# Shaping a minibinder against the Prs toxin

The target is Prs, an ADP-ribosylating toxin from Sphingobium sp.

Target sequence, possibly one domain of the protein: MTTSFWRIATDARTYEADDLSGAGAKITGGRWNEVGVAIVYAASSRALACLETVVHLNSGGLPLNRYLVEIEVPDEVLASAEVATPGNLPVGWDAEPAGRVSISFGSQWAQSQRTALLLVPSVIVPEETNLLINPAHPDAKGIKARKVRKWLYDPRMIRKA

The site consists mostly of loops, including those bearing Arg13 and Arg66, alongside helical residues such as Thr28 and His56.

Starting binder, 63 residues: QYDVSEKELLEIVDFMQDAYANAAFAYDEAEAKERTFAAVKAQGYKISKEDYDRLFDKLFENQ

Computed backbone of the complex, before any changes:
């Protein structure tokens, strides 16, 4: 049995929207990883995936080349996930913009390879969960991703020009 | 006008929005903008810094 997590992404020149190598995050860094550390980010719901992407859009136009990506995680792999909560994370994990605390925590987790998965609270909706996948961990091999459909943002999600 | 084809421009826009969203979770706007430009170049696009800056302002400027 599997549990699905969700990502909204585009095809890039060097990787597709359903990439599981973590190439995108490796290039830019993110809240939970330094530049050079490969992690795949996913959300526990399609709505959360949307919120995680839309907060940085403005009136410059909505992208039309986005896919809803389903990431299927075997339940036995998910059962071995490390779970980070607001109660057990170091103070400062939720800083805006992201600070050293969350970046170092996620980077050290990935580099340690102690689990394939890390569940973290969403900074946007702290009661909800995002998933971090370490593509270098052997147990990540059972994880599959697929483009489910094109994703269209509702125009009301961005500021008017 | 931009120094890239219309097809490349649309690809760059799609990529920039994804790359900037990732970088902006970790960095302030100025640094996220710089990292996004590096990511665009790493994809092999040959957009000038001047054209990139104009495009960035169009896509992400708050005002």
């Amino acid at each position: 049995m599997t549990t699905s997590f969700w990502r909204i992404a585009t095809d890039a020149r060097t990787y597709e929207a359903d990439d599981l190598s973590g190439a995108g995050a490796k290039i830019t860094g993110g809240r939970w990883n330094e530049v050079g550390v490969a992690i795949v980010y996913a959300a526990s719901s399609r709505a959360l995936a949307c919120l995680e992407t839309v907060v940085h859009l403005n009136s410059g136009g909505l992208p039309l080349n986005r896919y809803l990506v389903e990431i299927e995680v075997p339940d036995e792999v998910l059962a071995s996930a490390e779970v980070a909560t607001p109660g057990n994370l170091p103070v400062g994990w939720d800083a805006e913009p992201a600070g050293r605390v969350s970046i170092s925590f996620g980077s050290q987790w990935a580099q340690s390879q102690r689990t394939a998965l890390l569940l973290v609270p969403s900074v946007i909706v702290p009661e909800e969960t995002n998933l971090l996948i370490n593509p270098a961990h052997p147990d990540a091999k059972g994880i599959k991703a697929r483009k489910v459909r094109k994703w269209l943002y509702d125009p009301r999600m961005i500021r008017k020009a | 006008q931009y120094d890239v084809s219309e097809k490349e421009l649309l690809e760059i826009v799609d990529f920039m929005q994804d790359a900037y969203a990732n970088a902006a979770f970790a960095y302030d706007e100025a640094e996220a903008k710089e990292r996004t430009f590096a990511a665009v170049k790493a994809q092999g696009y040959k957009i000038s810094k001047e054209d990139y800056d104009r495009l960035f302002d169009k896509l992400f400027e708050n005002q």

All structures and effects on binding are computed estimates, untested by experiment. Each mutant is made from, and compared with, the working design, meaning the best so far. The starting binder has no reliably predicted pose.

## 1. D18L, Y20S, D28M

Are D18L and Y20S in helix 1, with the loop swap D28M, favourable for binding?

Result: No, they are predicted to be unfavourable. Neither binder docks convincingly, so contacts cannot explain the loss.

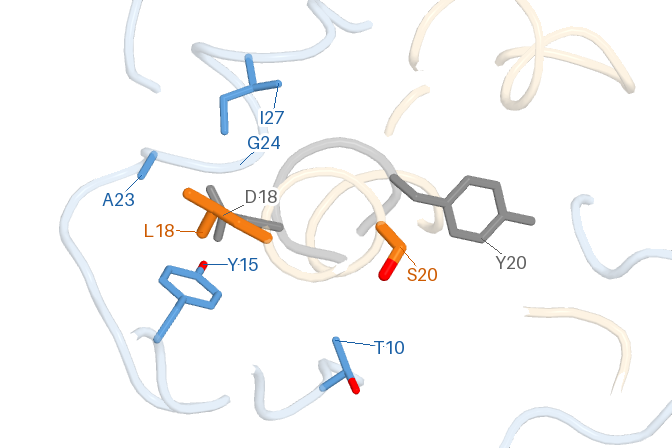
D18L and Y20S near target Thr10 and Tyr15, with the old binder overlaid on the new pose (old side chains gray, new orange, target blue). The close-ups each come from a single predicted structure, whose polar contacts are dashed; a bond that most other predictions lack is treated as absent in the text.

## 2. A21S, F25S

How do A21S and F25S, both in helix 1, alter the interaction?

Result: The predicted interaction is enhanced, and both swaps enter the working design. A defined pose emerges, with binder Ser21 against target His56. Binder Ser25 hydrogen-bonds to the backbones of target Arg31 and Ala98, perhaps fitting where phenylalanine cannot, though neither swap is isolated.

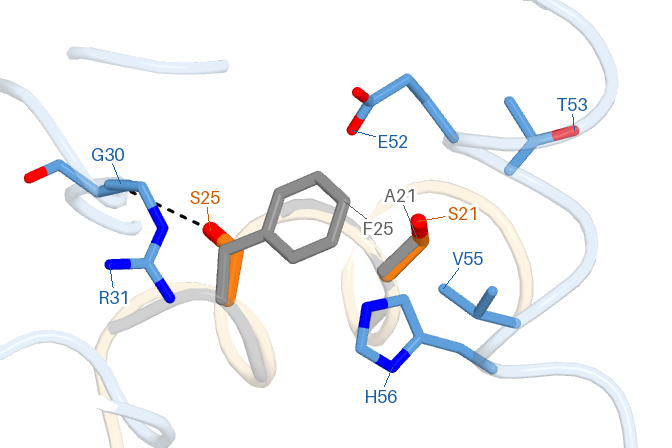
A21S and F25S near target Arg31 and His56.

## 3. D18R, Q63D

What do D18R in helix 1 and the C-terminal Q63D do to the complex's strength?

Result: They greatly weaken the modelled complex. Binder Asp18 originally rests against target Thr10, and binder Gln63 grazes target Arg159. The mutant has no dependable pose.

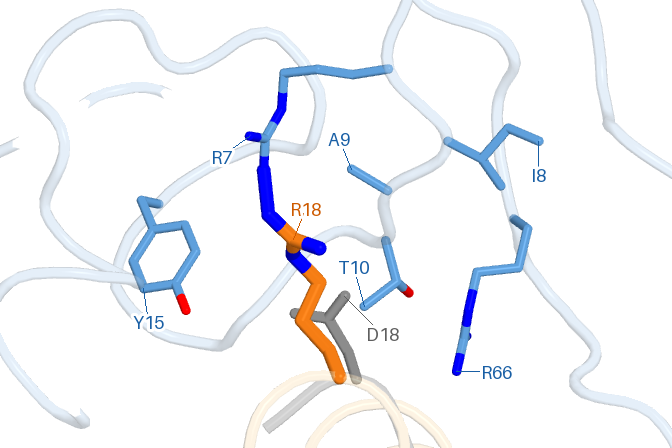
D18R near target Thr10 and Arg66.

## 4. E11Y, D14W, F60N

Do E11Y and D14W in helix 1, with the loop swap F60N, favour binding?

Result: No, predicted binding falls. Binder positions 11 and 14 lose their salt bridges to target Arg13 and Arg66, respectively. The new tryptophan's packing against target Leu64 and Asn65, and the asparagine's bond to target Ser59, apparently do not compensate.

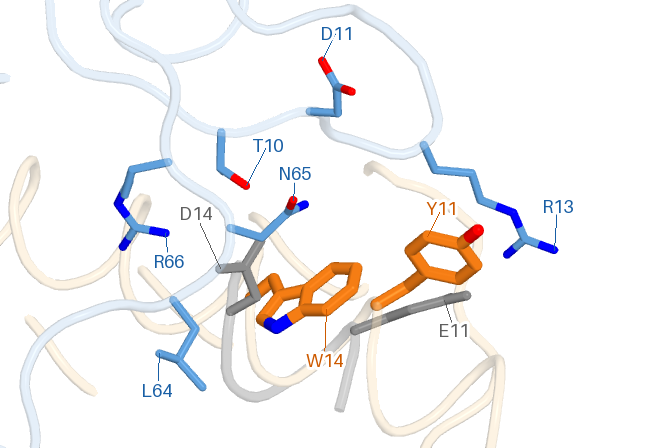
E11Y and D14W near target Arg13 and Arg66.

## 5. S21I, A24S, Q43E

How do S21I and A24S in helix 1, with Q43E in helix 2, change the interaction?

Result: It is greatly enhanced in the prediction, and all three carry forward. Binder Ile21 spreads its hydrophobic side chain across target Thr53, His56 and Leu57, where serine reaches only the histidine. Binder Ser24 hydrogen-bonds to that histidine. Binder Glu43 keeps glutamine's bonds to target Arg13 and Thr14 and adds contact with neighbouring Ala12.

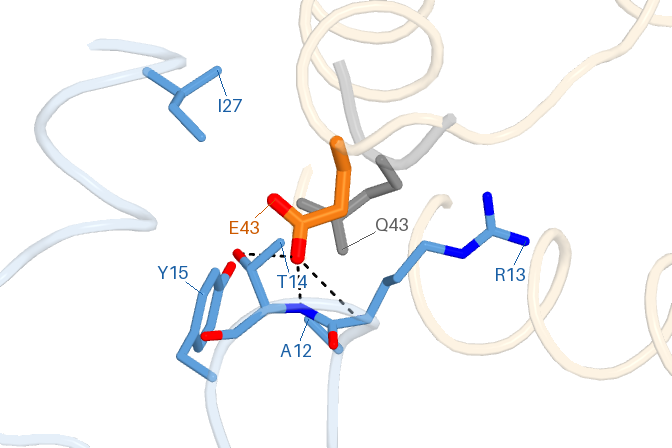
Q43E near target Ala12, Arg13 and Thr14.

## 6. E43Q

What does the lone reversal E43Q do to the strength of the complex?

Result: It weakens the predicted complex. Glutamine still bonds to target Arg13 and Thr14 but leaves Ala12, and binder Tyr45 loses its bond to the target Arg13 backbone. A charged carboxylate may accept this loop's hydrogen bonds better than an amide.

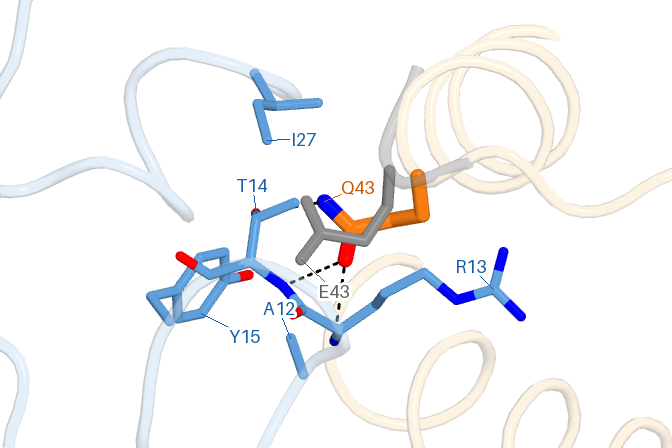
E43Q near target Ala12, Arg13 and Thr14.

## 7. I21A, E43Q

Is pairing I21A with E43Q a favourable change?

Result: No, binding is expected to suffer. Binder Ala21 touches target His56 but falls short of Thr53 and Leu57. Since E43Q is unfavourable alone, alanine's share is uncertain.

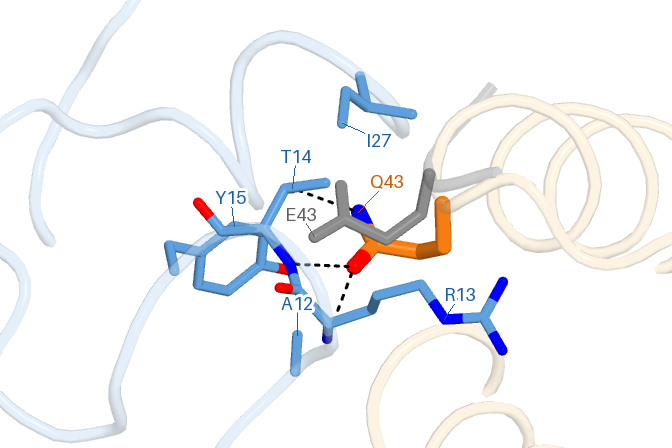
E43Q beside target Arg13, Thr14 and Tyr15.

## 8. F15W, A19Y, F60T

How do F15W and A19Y in helix 1, with the loop swap F60T, affect the interaction?

Result: The computed interaction is sharply diminished, and the pose becomes uncertain. In the working design, Phe15 lies against target Ala12 and the binder's Ala19 skims target Thr28. Larger rings may crowd this face.

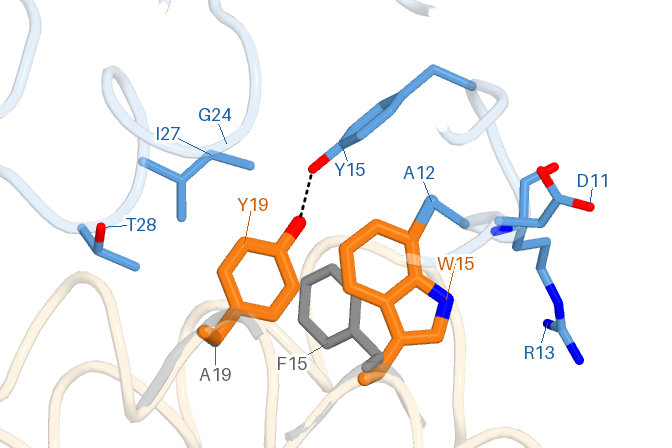
F15W and A19Y near target Ala12 and Thr28.

## 9. S24P, S25K

What do S24P and S25K, late in helix 1, do to the complex?

Result: They weaken it in the model. The serines' hydrogen bonds to target His56, Arg31 and Ala98 give way to simple packing, proline against target Gly30 and lysine against His56. Proline may also distort the helix.

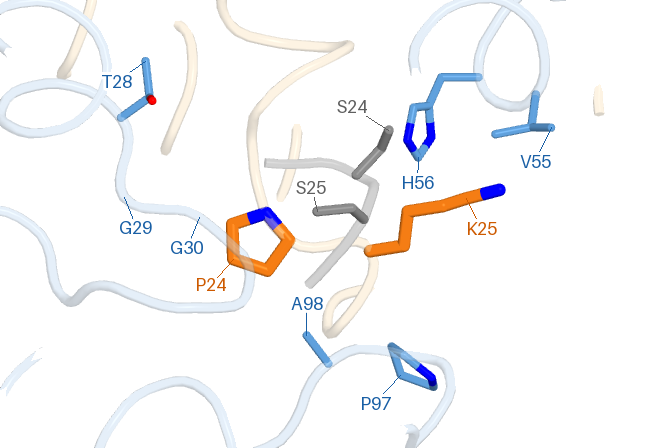
S24P and S25K near target Gly30 and His56, with the old binder overlaid on the new pose.

## 10. E43W, K58H, Q63W

Do E43W in helix 2, K58H in helix 3 and the terminal Q63W help binding?

Result: No, they are predicted to be very unfavourable, leaving no trustworthy pose. Losing glutamate's bonds to target Arg13 and Thr14 is a plausible cause, though the other swaps may contribute.

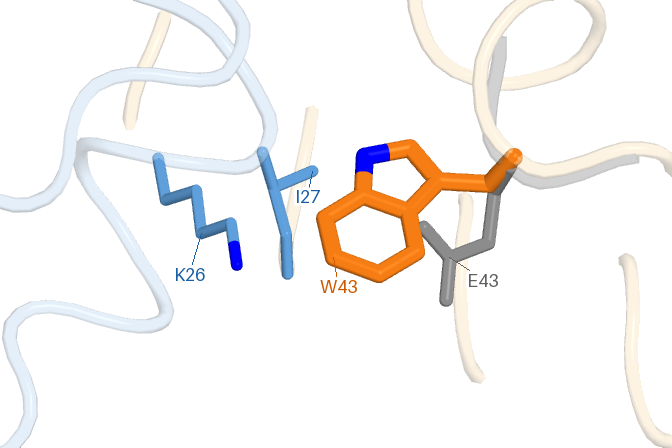
E43W near target Lys26 and Ile27, with the old binder overlaid on the new pose.

## 11. D14K

How does the helix 1 charge reversal D14K alter the interaction?

Result: The predicted interaction is about as strong, and the working design keeps aspartate. Lysine forfeits the salt bridge to target Arg66 and approaches the target's like-charged Lys150. Its backbone still bonds to that arginine, and new packing around target Leu64 may offset the losses.

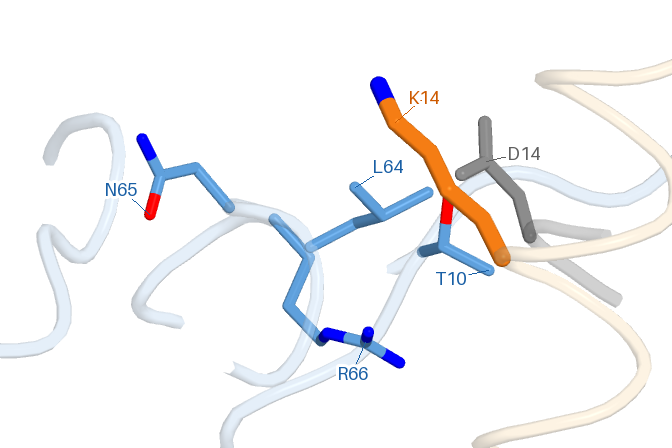
D14K near target Leu64 and Arg66.

## 12. S25R

What does S25R alone do to the complex's strength?

Result: It severely weakens the modelled complex. Arginine leans on target His56, abandoning serine's bonds to the target backbone at Arg31 and Ala98. Binder Ser24 also loses its bond to the histidine. This spot seems too tight for a long side chain.

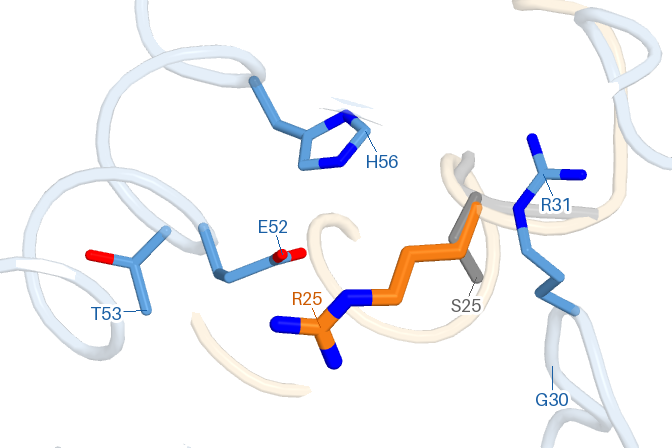
S25R near target Arg31 and His56.

## 13. D14N, F15T, E43Q

Are D14N, F15T and E43Q favourable together?

Result: No, predicted binding declines. Neutral asparagine cannot keep the salt bridge to target Arg66, and threonine loses phenylalanine's contact with target Ala12. E43Q again obscures what the others cost.

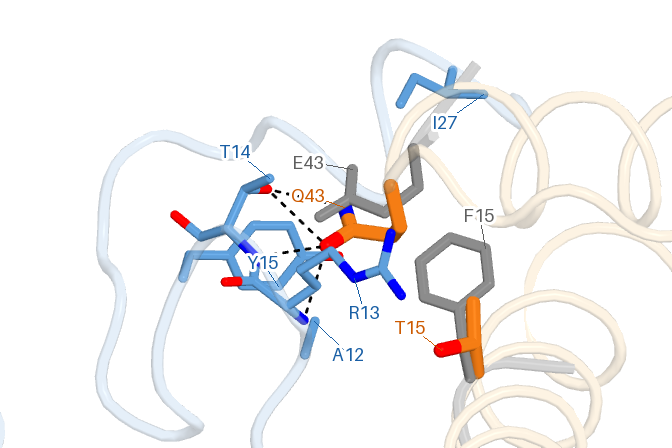
F15T and E43Q near target Ala12 and Thr14.

## 14. N22L, R35L

How do N22L in helix 1 and R35L in helix 2 affect the interaction?

Result: Its computed strength is essentially unaltered, and neither is kept. Binder position 22 trades target Thr28 for Ala25, Gly30 and Tyr41, while binder Leu35 settles against target Val35. Contacts lost elsewhere may cancel this hydrophobic packing.

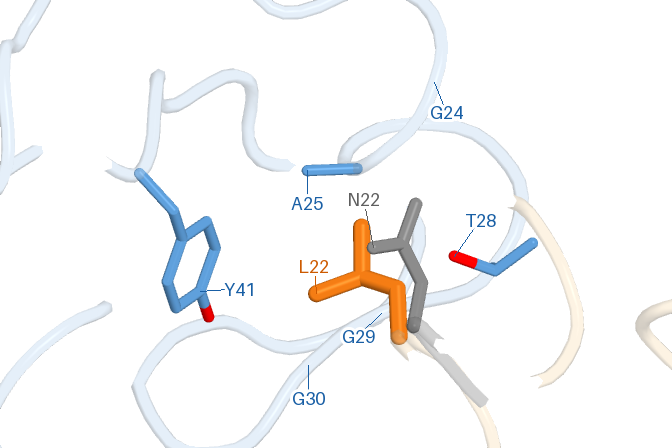
N22L near target Ala25, Gly30 and Tyr41.

## 15. D14Y

What does D14Y do to the strength of the complex?

Result: It is predicted to weaken it. Tyrosine lies against target Leu64 and Asn65 but loses all of aspartate's polar contacts. Unlike lysine, it gives up even the backbone bond to target Arg66, which may explain the difference.

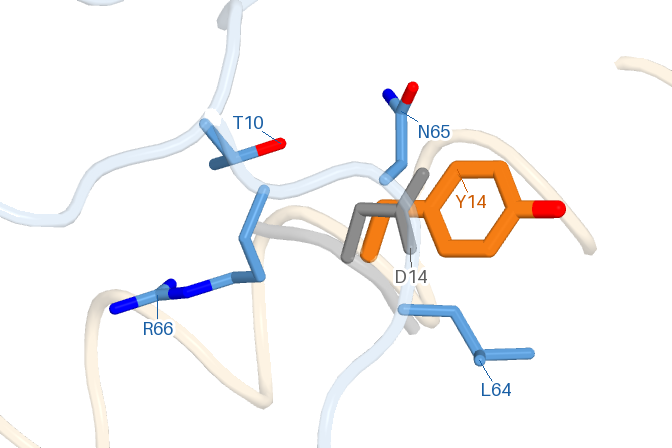
D14Y near target Asn65 and Arg66.

## 16. A23T

Is A23T, in helix 1, favourable for binding?

Result: Yes, highly favourable in the prediction, and it joins the working design. Alanine only brushes target Thr28 and Gly29, whereas threonine nestles against Thr28, probably filling a gap. Binder Asn22 gains a hydrogen bond to that same residue, and binder Gln17 and Tyr20 meet target Leu57 and His56, respectively.

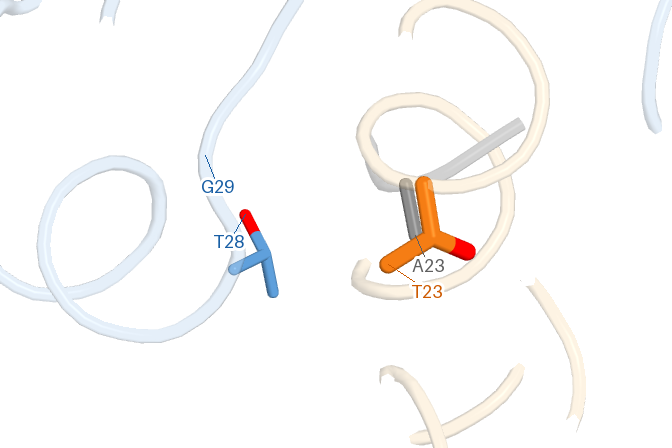
A23T near target Thr28 and Gly29.

## 17. D18Y, E43Y

How do D18Y and E43Y alter the interaction?

Result: The modelled interaction is greatly diminished, with no settled pose. The aspartate bonds to the target Thr10 backbone and pairs with target Arg66, while the glutamate holds target Arg13 and Thr14. Bulky, neutral rings probably cannot stand in for these carboxylates.

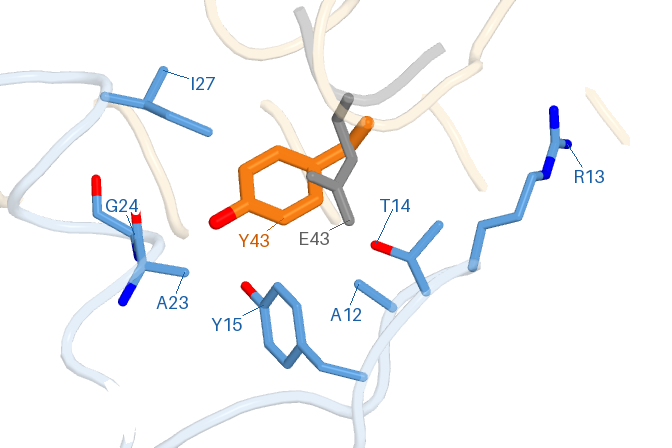
E43Y near target Arg13 and Thr14.

## 18. S25G

What does S25G do to the complex's strength?

Result: Nothing notable is predicted, so serine stays. Glycine loses the bond serine now makes to target His56, but its backbone keeps the bond to target Ala98 and gains one to target Arg31. Smallness seems to matter more than the hydroxyl.

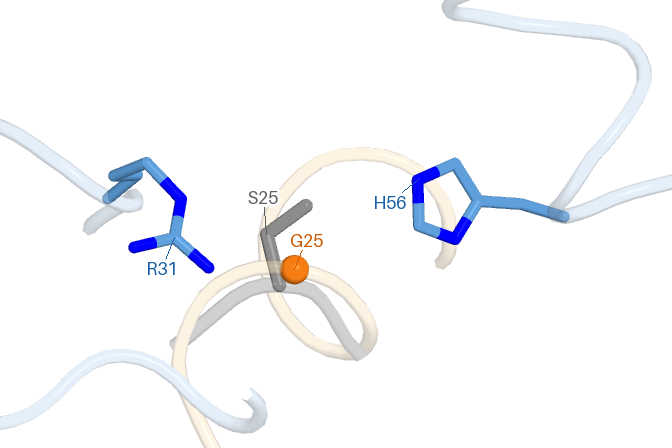
S25G near target Arg31 and His56.

## 19. A19L, E43T, Y45W

Do the helical swaps A19L and E43T, with the loop swap Y45W, favour binding?

Result: No, predicted binding drops steeply. Leucine gains packing against target Thr28, but the shorter threonine loses glutamate's bonds to target Thr14, and tryptophan loses tyrosine's bond to the target Arg13 backbone.

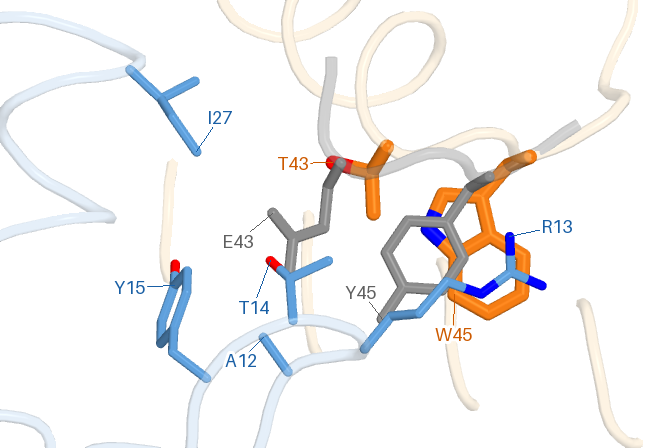
E43T and Y45W near target Arg13 and Thr14.

## What this target wants

The best design is mutant 16, carrying A21I, A23T, A24S, F25S and Q43E. It is predicted to bind far better than the start, with a confidently modelled interface.

Final sequence: QYDVSEKELLEIVDFMQDAYINTSSAYDEAEAKERTFAAVKAEGYKISKEDYDRLFDKLFENQ

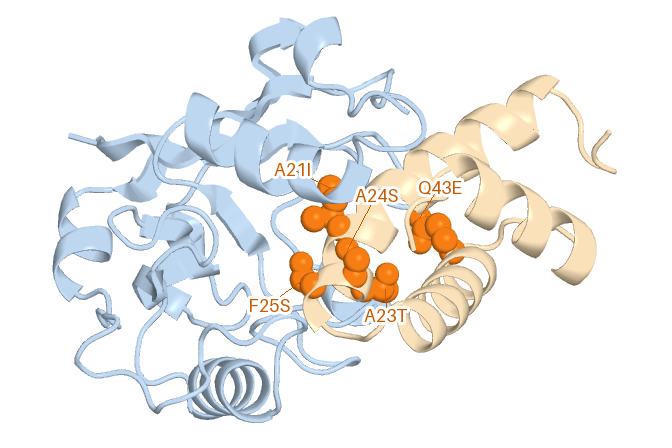
The final complex, with the target pale blue, the binder pale orange and side chains changed from the start as orange spheres.

Along binder helix 1, the predictions favour hydrophobic Ile21 against target Thr53, His56 and Leu57, and threonine at 23 against target Thr28. They also favour a hydrogen-bonding serine at 24, although it is never tested alone, and serine or glycine at 25, close to the target backbone.

Acidic residues hold the target's loops. Binder Asp14 and Asp18 pair with target Arg66, though position 14 tolerates lysine. Binder Glu43, preferred over glutamine, bonds to target Arg13 and Thr14, supported by binder Tyr45.

The predictions argue against long side chains at binder position 25 and aromatic rings at 14. On evidence from combined swaps, they also discourage replacing binder Asp18 or putting threonine or an aromatic residue at 43.